# Fitting a minibinder to an exposed sheet on a CheX-like domain

An exposed stretch of β-sheet poses an awkward chemical problem. Its edge offers backbone hydrogen bonds only to a partner in the right register, while its face mixes small, polar and greasy residues that a binder must cover without crowding. Here that surface belonged to a bacterial chemotaxis phosphatase CheX-like domain-containing protein, and the binder had 82 residues.

Target sequence: MSSISSLDLKTLITRSVCDVFDTMLSMKVESIEDKTSELSNGHQIVGTVGFAGTVLGNLNLHVGKELAYQMTAAMMDMETDEIEGDEEVHDVIGELCNMISGDLKSRLCDSGHACDLSIPSITSGKQFKIESKGWDRNEQYGFCCGDHTALVAVYMKSAN

Starting binder: MVSESVKFQLRIHIAALELEGEGEVYYKFDSSKALEEFVEILEDLGIDFDYDEGTISVTIDLDPLEDDKEEYIERLEEVLEE

Modelled complex:
Amino acid sequence: MSSISSLDLKTLITRSVCDVFDTMLSMKVESIEDKTSELSNGHQIVGTVGFAGTVLGNLNLHVGKELAYQMTAAMMDMETDEIEGDEEVHDVIGELCNMISGDLKSRLCDSGHACDLSIPSITSGKQFKIESKGWDRNEQYGFCCGDHTALVAVYMKSAN
Amino acid sequence: MVSESVKFQLRIHIAALELEGEGEVYYKFDSSKALEEFVEILEDLGIDFDYDEGTISVTIDLDPLEDDKEEYIERLEEVLEE
Repeated sequence: MSSISSLDLKTLITRSVCDVFDTMLSMKVESIEDKTSELSNGHQIVGTVGFAGTVLGNLNLHVGKELAYQMTAAMMDMETDEIEGDEEVHDVIGELCNMISGDLKSRLCDSGHACDLSIPSITSGKQFKIESKGWDRNEQYGFCCGDHTALVAVYMKSAN
Repeated sequence: MVSESVKFQLRIHIAALELEGEGEVYYKFDSSKALEEFVEILEDLGIDFDYDEGTISVTIDLDPLEDDKEEYIERLEEVLEE
């Protein structure tokens, strides 16, 4: 049985995000060190997928509203001004979060940690920050996509 | 006794509250029973929300909760311990 502290989440999440953006959206993203600049000052859309089993946690995909609309347009093969409401944006962000979370689930299962995933939840608003106590892993991974920033936050602990 | 499906959603809701932002959350459930359980918890906590049985979903505006957020999280954690 592998401890969750030994998992290489950085490599997994970086590859998963880059692959999902490339294959589903035809968008290039790169890892960055500065995770907070654009997202902290604007309207964000956050997709969340929880996981439970021998490990408890959640994975969160944060994107600014402008980027979320561009991602939705790309996935739906539309122009951004053709998106009539937030429902389509929420569905796309949720689906992308679900794909990244599925990759995490596969790695957890390969390490002996069986878990189930929730359906995606959406949080929409401003001035989010991430600070949480009581997790064994509490990690954030930043990405740039053109002039925009995306962030993936992972929180997990062993179910006792 | 709260079902495991609803406990799962409560943990997600606590995570959303810990984002410490303004806005709203939208949750879908896999059954009407899970929706009813979650709605009952929110009603017992005195939280304003909207729900839709057709989409089996709940929307919660986080803005009114900002000043009481830590107390709300504590009450949600108490529900998880049942």

All structures and binding outcomes below were computed, and none was measured.

In the starting model, the binder's first strand paired with the target's Ile122, Ser124 and Lys126. The binder's first helix laid Phe8 near the target's Phe51 and Leu19 against the target's Phe128. Each variant was made from the best design so far, the incumbent, and compared with it.

## E24K

According to the prediction, the E24K variant bound the target far better than the starting design, and it became the incumbent. Binder position 24, on the pairing strand, made the same backbone hydrogen bond to the target's Ser124 with either side chain. Elsewhere, the binder's Tyr26 came to rest against the target's His90, while the binder's Glu20 ended up near the like-charged Glu131 of the target. The charge reversal may have suited the wider electrostatic surroundings, but the local contacts did not explain so large a gain.

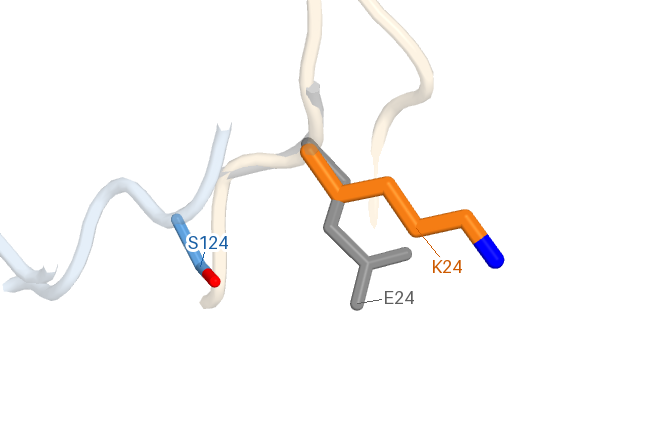
E24K beside the target's Ser124, with the old side chain gray, the new one orange and target residues blue. The close-ups each come from a single predicted structure, whose polar contacts are dashed; some don't hold up in repeat predictions, and the text doesn't count them.

## K24N

K24N came out as a likely looser binder than the incumbent, so Lys24 stayed. The backbone bond to the target's Ser124 survived again. The binder's Phe8 lost the target's Leu117, although Glu20 also escaped its unfavorable neighbor. Since lysine outperformed both an acidic and a neutral residue, positive charge may have mattered here.

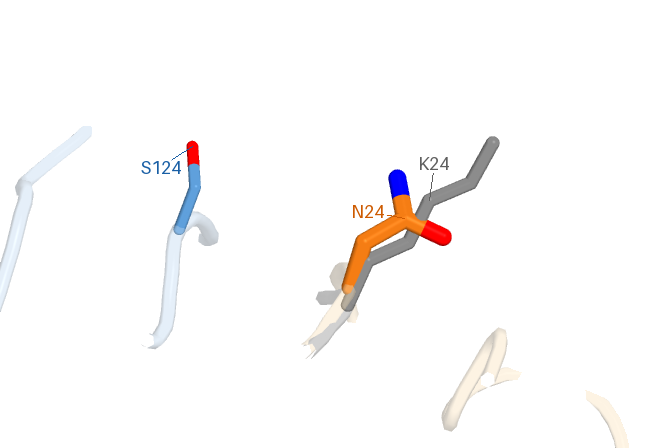
K24N with the target's Ser124.

## F8Y

The predicted affinity conferred by F8Y trailed that of the incumbent, and Phe8 was retained. This helix residue had nestled among the target's Gly50, Phe51, Ala52, Asp116, Leu117 and Ser118. Tyrosine gave up Gly50, Phe51 and Leu117, which suggested that the added hydroxyl kept the ring from settling into the nonpolar part of the patch.

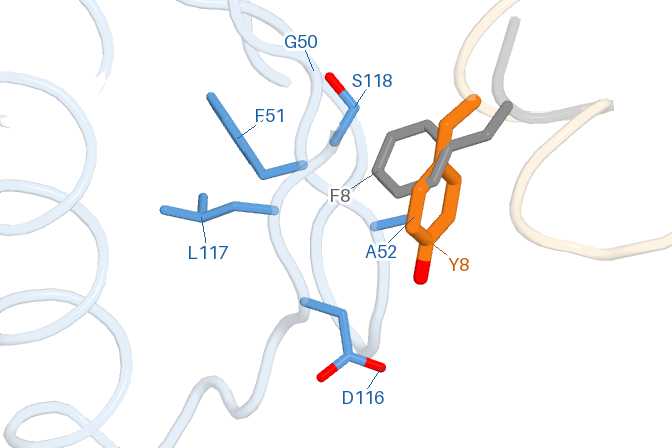
F8Y with the target's Gly50 to Ala52 and Asp116 to Ser118.

## F29W

In the model, F29W bound far worse than the incumbent and was dropped. Both rings, late in the binder's first strand, only grazed the target's Ile119, so the contacts offered no explanation. The larger indole may have disturbed the binder's own packing.

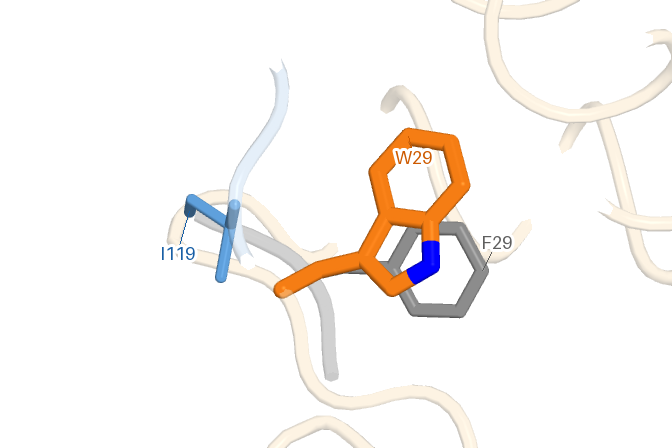
F29W with the target's Ile119.

## Y27A

Y27A was scored as probably looser than the incumbent and was set aside. The binder's Tyr27, on the pairing strand, had lain against the target's Ser121, which alanine scarcely reached. The binder's Phe8 also lost the target's Gly50 and Phe51, so the tyrosine may have helped to position the helix as well.

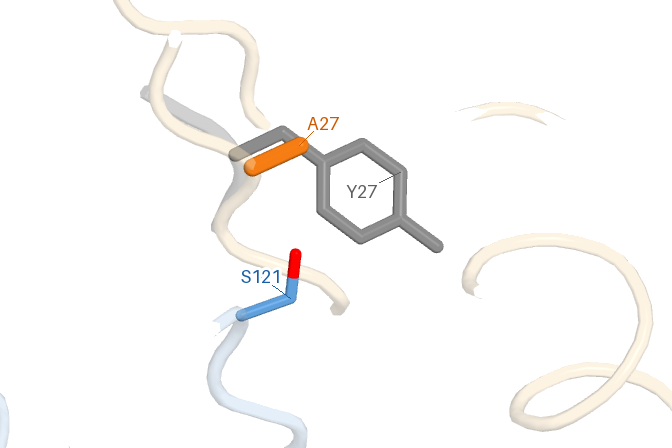
Y27A with the target's Ser121.

## F29Y

With F29Y, computed affinity fell far below the incumbent's, and Phe29 stayed. Contact with the target's Ile119 remained marginal, but the binder's Phe8 lost the target's Gly50, and the binder's Gln9 lost its hydrogen bond to the target's Ser121. Tyrosine and tryptophan both add bulk and a polar group, which this position apparently could not accommodate.

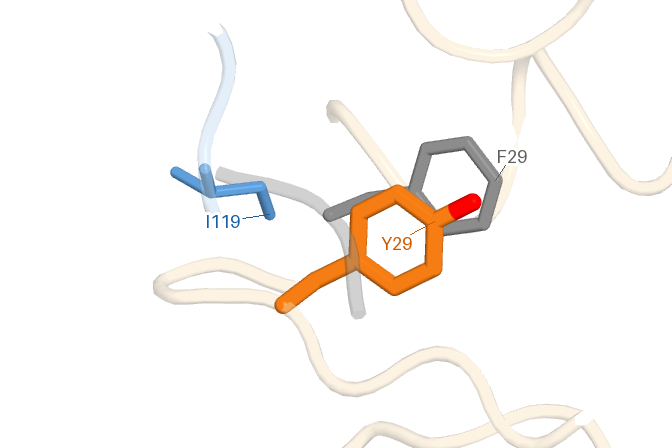
F29Y with the target's Ile119.

## L62R

The L62R variant was predicted to bind worse than the incumbent and was discarded. Leu62, in a binder loop, had only brushed the target's Thr123, whereas arginine reached the target's Phe128. That new contact did not account for the loss; perhaps a charge was costly where leucine had supported the fold.

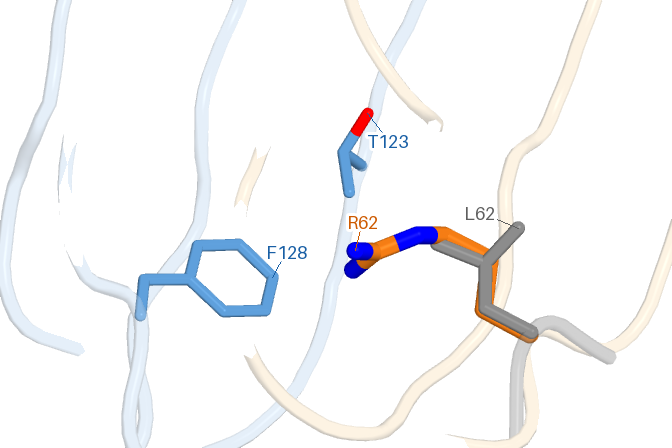
L62R with the target's Thr123 and Phe128.

## L19M

L19M emerged as a likely far tighter binder and replaced the incumbent, carrying Lys24 with it. At the end of the binder's helix, leucine had packed against the target's Phe128 and made a backbone hydrogen bond to Lys129. Methionine preserved both and also reached the target's Thr123. Its longer, unbranched side chain presumably followed this surface more closely.

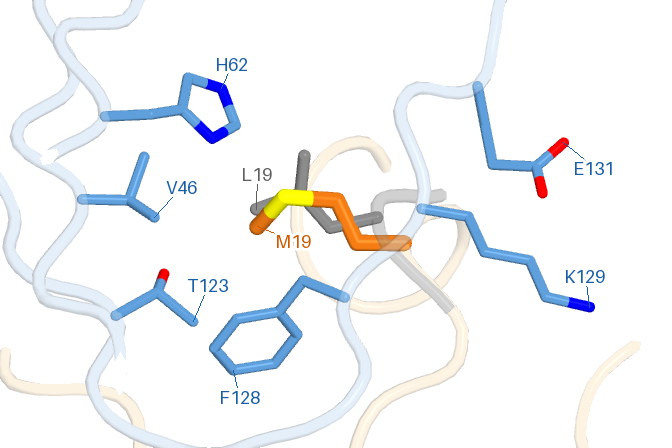
L19M with target residues including Val46, Thr123, Phe128 and Lys129.

## D30S

The expected affinity of D30S roughly equaled that of the incumbent, which kept Asp30. Either residue in this binder loop made only glancing contact with the target's Ile119, so the charge seemed to matter little.

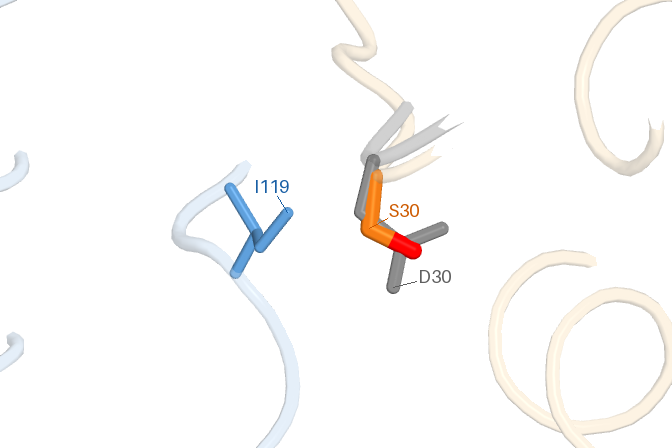
D30S with the target's Ile119.

## F8Y with Lys24 and Met19

On this background, the prediction had F8Y binding far worse than the incumbent, and it was not kept. Of the target residues around Phe8, tyrosine held only Ala52 and Ser118. The binder's Glu20 left the target's Glu131 and packed against Lys129, but that evidently did not compensate for the poorly seated ring.

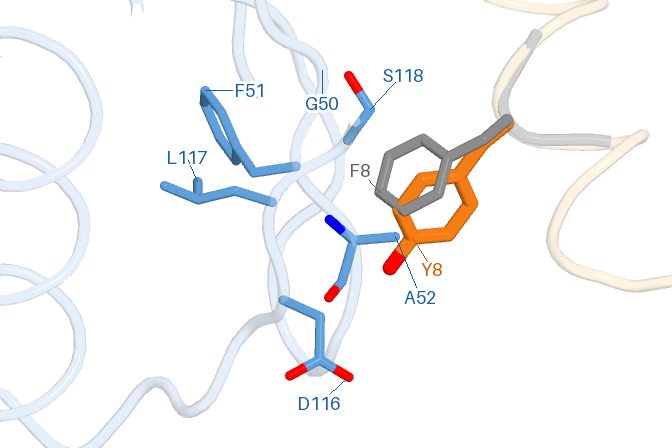
F8Y with the target's Gly50, Phe51, Ala52, Asp116, Leu117 and Ser118.

## E20T

E20T was judged likely to be tighter than the incumbent and was adopted alongside Lys24 and Met19. In the loop joining the binder's helix to its strand, glutamate had sat close to the target's Glu131. Threonine removed that like-charge pairing and packed against the target's Thr123 and Phe128.

The binder's Gly21 also gained backbone hydrogen bonds to the target's Lys126 and Gln127, and the binder's Met19 traded the target's Thr123 for Val46. A small, neutral side chain plausibly let the loop draw in and extend the strand pairing.

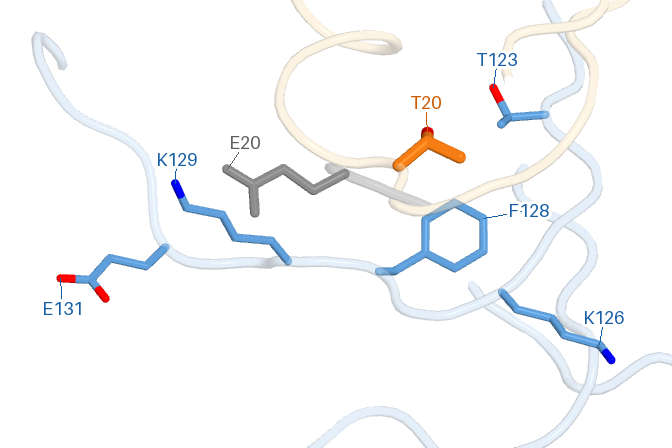
E20T with the target's Thr123, Lys126, Phe128, Lys129 and Glu131.

## F8Y with Lys24, Met19 and Thr20

Here the modelled affinity of F8Y fell short of the incumbent's, and Phe8 remained. The ring again lost the target's Gly50, Phe51 and Leu117, although the binder's Ile12 picked up the target's Thr48. The recurrence across backgrounds pointed to a local mismatch with the hydroxyl.

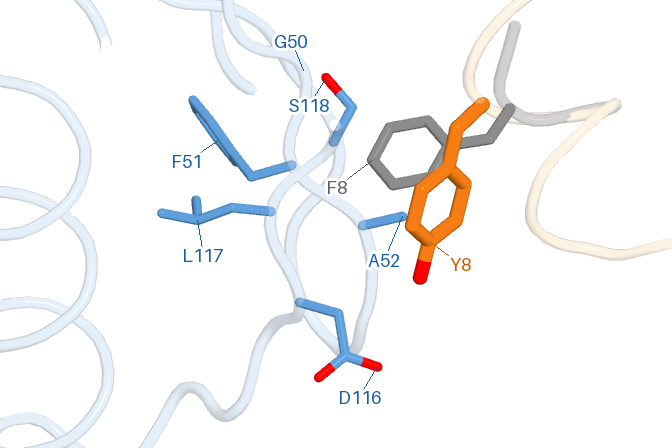
F8Y with target residues including Gly50, Phe51 and Leu117.

## I12N

By the prediction, I12N bound about as well as the incumbent, so Ile12 stayed. On the binder's helix, isoleucine had covered the target's Gly50. Asparagine instead packed against the target's Thr48 and hydrogen-bonded to the Gly50 backbone, Ser118 and Ser121, while the binder's Gln9 lost its own bond to Ser121. The new bonds may only have repaid that loss and the cost of stripping water from an amide.

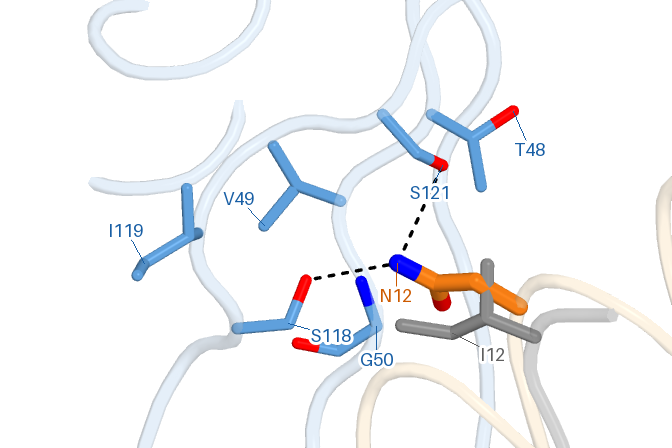
I12N with target residues including Thr48, Gly50, Ser118 and Ser121.

## Y27Q

Y27Q came out as probably looser than the incumbent and was not carried forward. Glutamine still packed against the target's Ser121 and added a hydrogen bond to it. The binder's Gln9 switched from that serine to the target's Ile119 backbone, and the binder's Ile12 gained the target's Thr48, but Gly21 lost its backbone bond to the target's Lys126. Taken with the alanine result, this suggested that the broad ring was the useful feature.

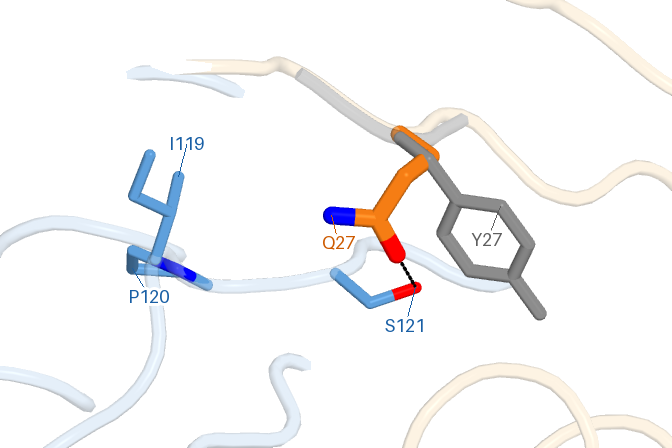
Y27Q with the target's Ile119, Pro120 and Ser121.

## T20F

The predicted affinity conferred by T20F lay far below the incumbent's, and Thr20 was kept. Phenylalanine retained the target's Thr123 and Phe128 and spread onto Val46, Gly125 and Lys126. Along the binder's helix, however, Met19 lost the target's Val46, Phe8 lost Leu117, and Ile12 shifted from Gly50 to Thr48. The bulky ring probably took the methionine's space and nudged the helix out of position.

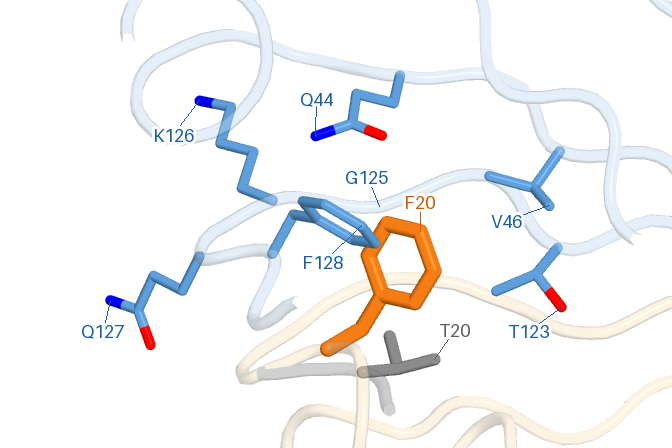
T20F with target residues including Val46, Thr123, Gly125, Lys126 and Phe128.

## What this target wants from a binder

The best design combined E24K, L19M and E20T. It had a confidently modelled interface and was predicted to bind far better than the start.

Final binder: MVSESVKFQLRIHIAALEMTGEGKVYYKFDSSKALEEFVEILEDLGIDFDYDEGTISVTIDLDPLEDDKEEYIERLEEVLEE

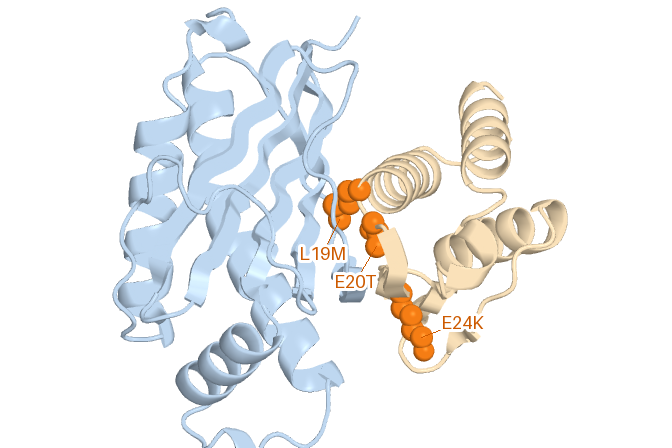
The final complex, with the target pale blue, the binder pale orange and side chains that differ from the start as orange spheres.

The predictions favored a binder strand paired through Gly21, Glu22, Lys24 and Tyr26 with the target's edge between Ile122 and Gln127. Lysine was preferred at binder position 24 and tyrosine at 27. The binder's Tyr26 on the target's His90, and a salt bridge from the binder's Lys28 to the target's Asp91, were present but untested.

Beside that strand, the models favored a plain phenyl ring at binder position 8 for the patch around the target's Phe51 and Leu117. Near the target's Phe128, they preferred a flexible hydrophobic side chain at binder position 19 and a small, neutral one at 20. Positions 12 and 30 tolerated the polar replacements tried.

The predictions argued against a hydroxyl on the binder's Phe8, an acid or a bulky ring at 20, removing the ring at 27, enlarging Phe29 and putting arginine at 62. Added contacts often failed to improve predicted binding when they displaced existing ones.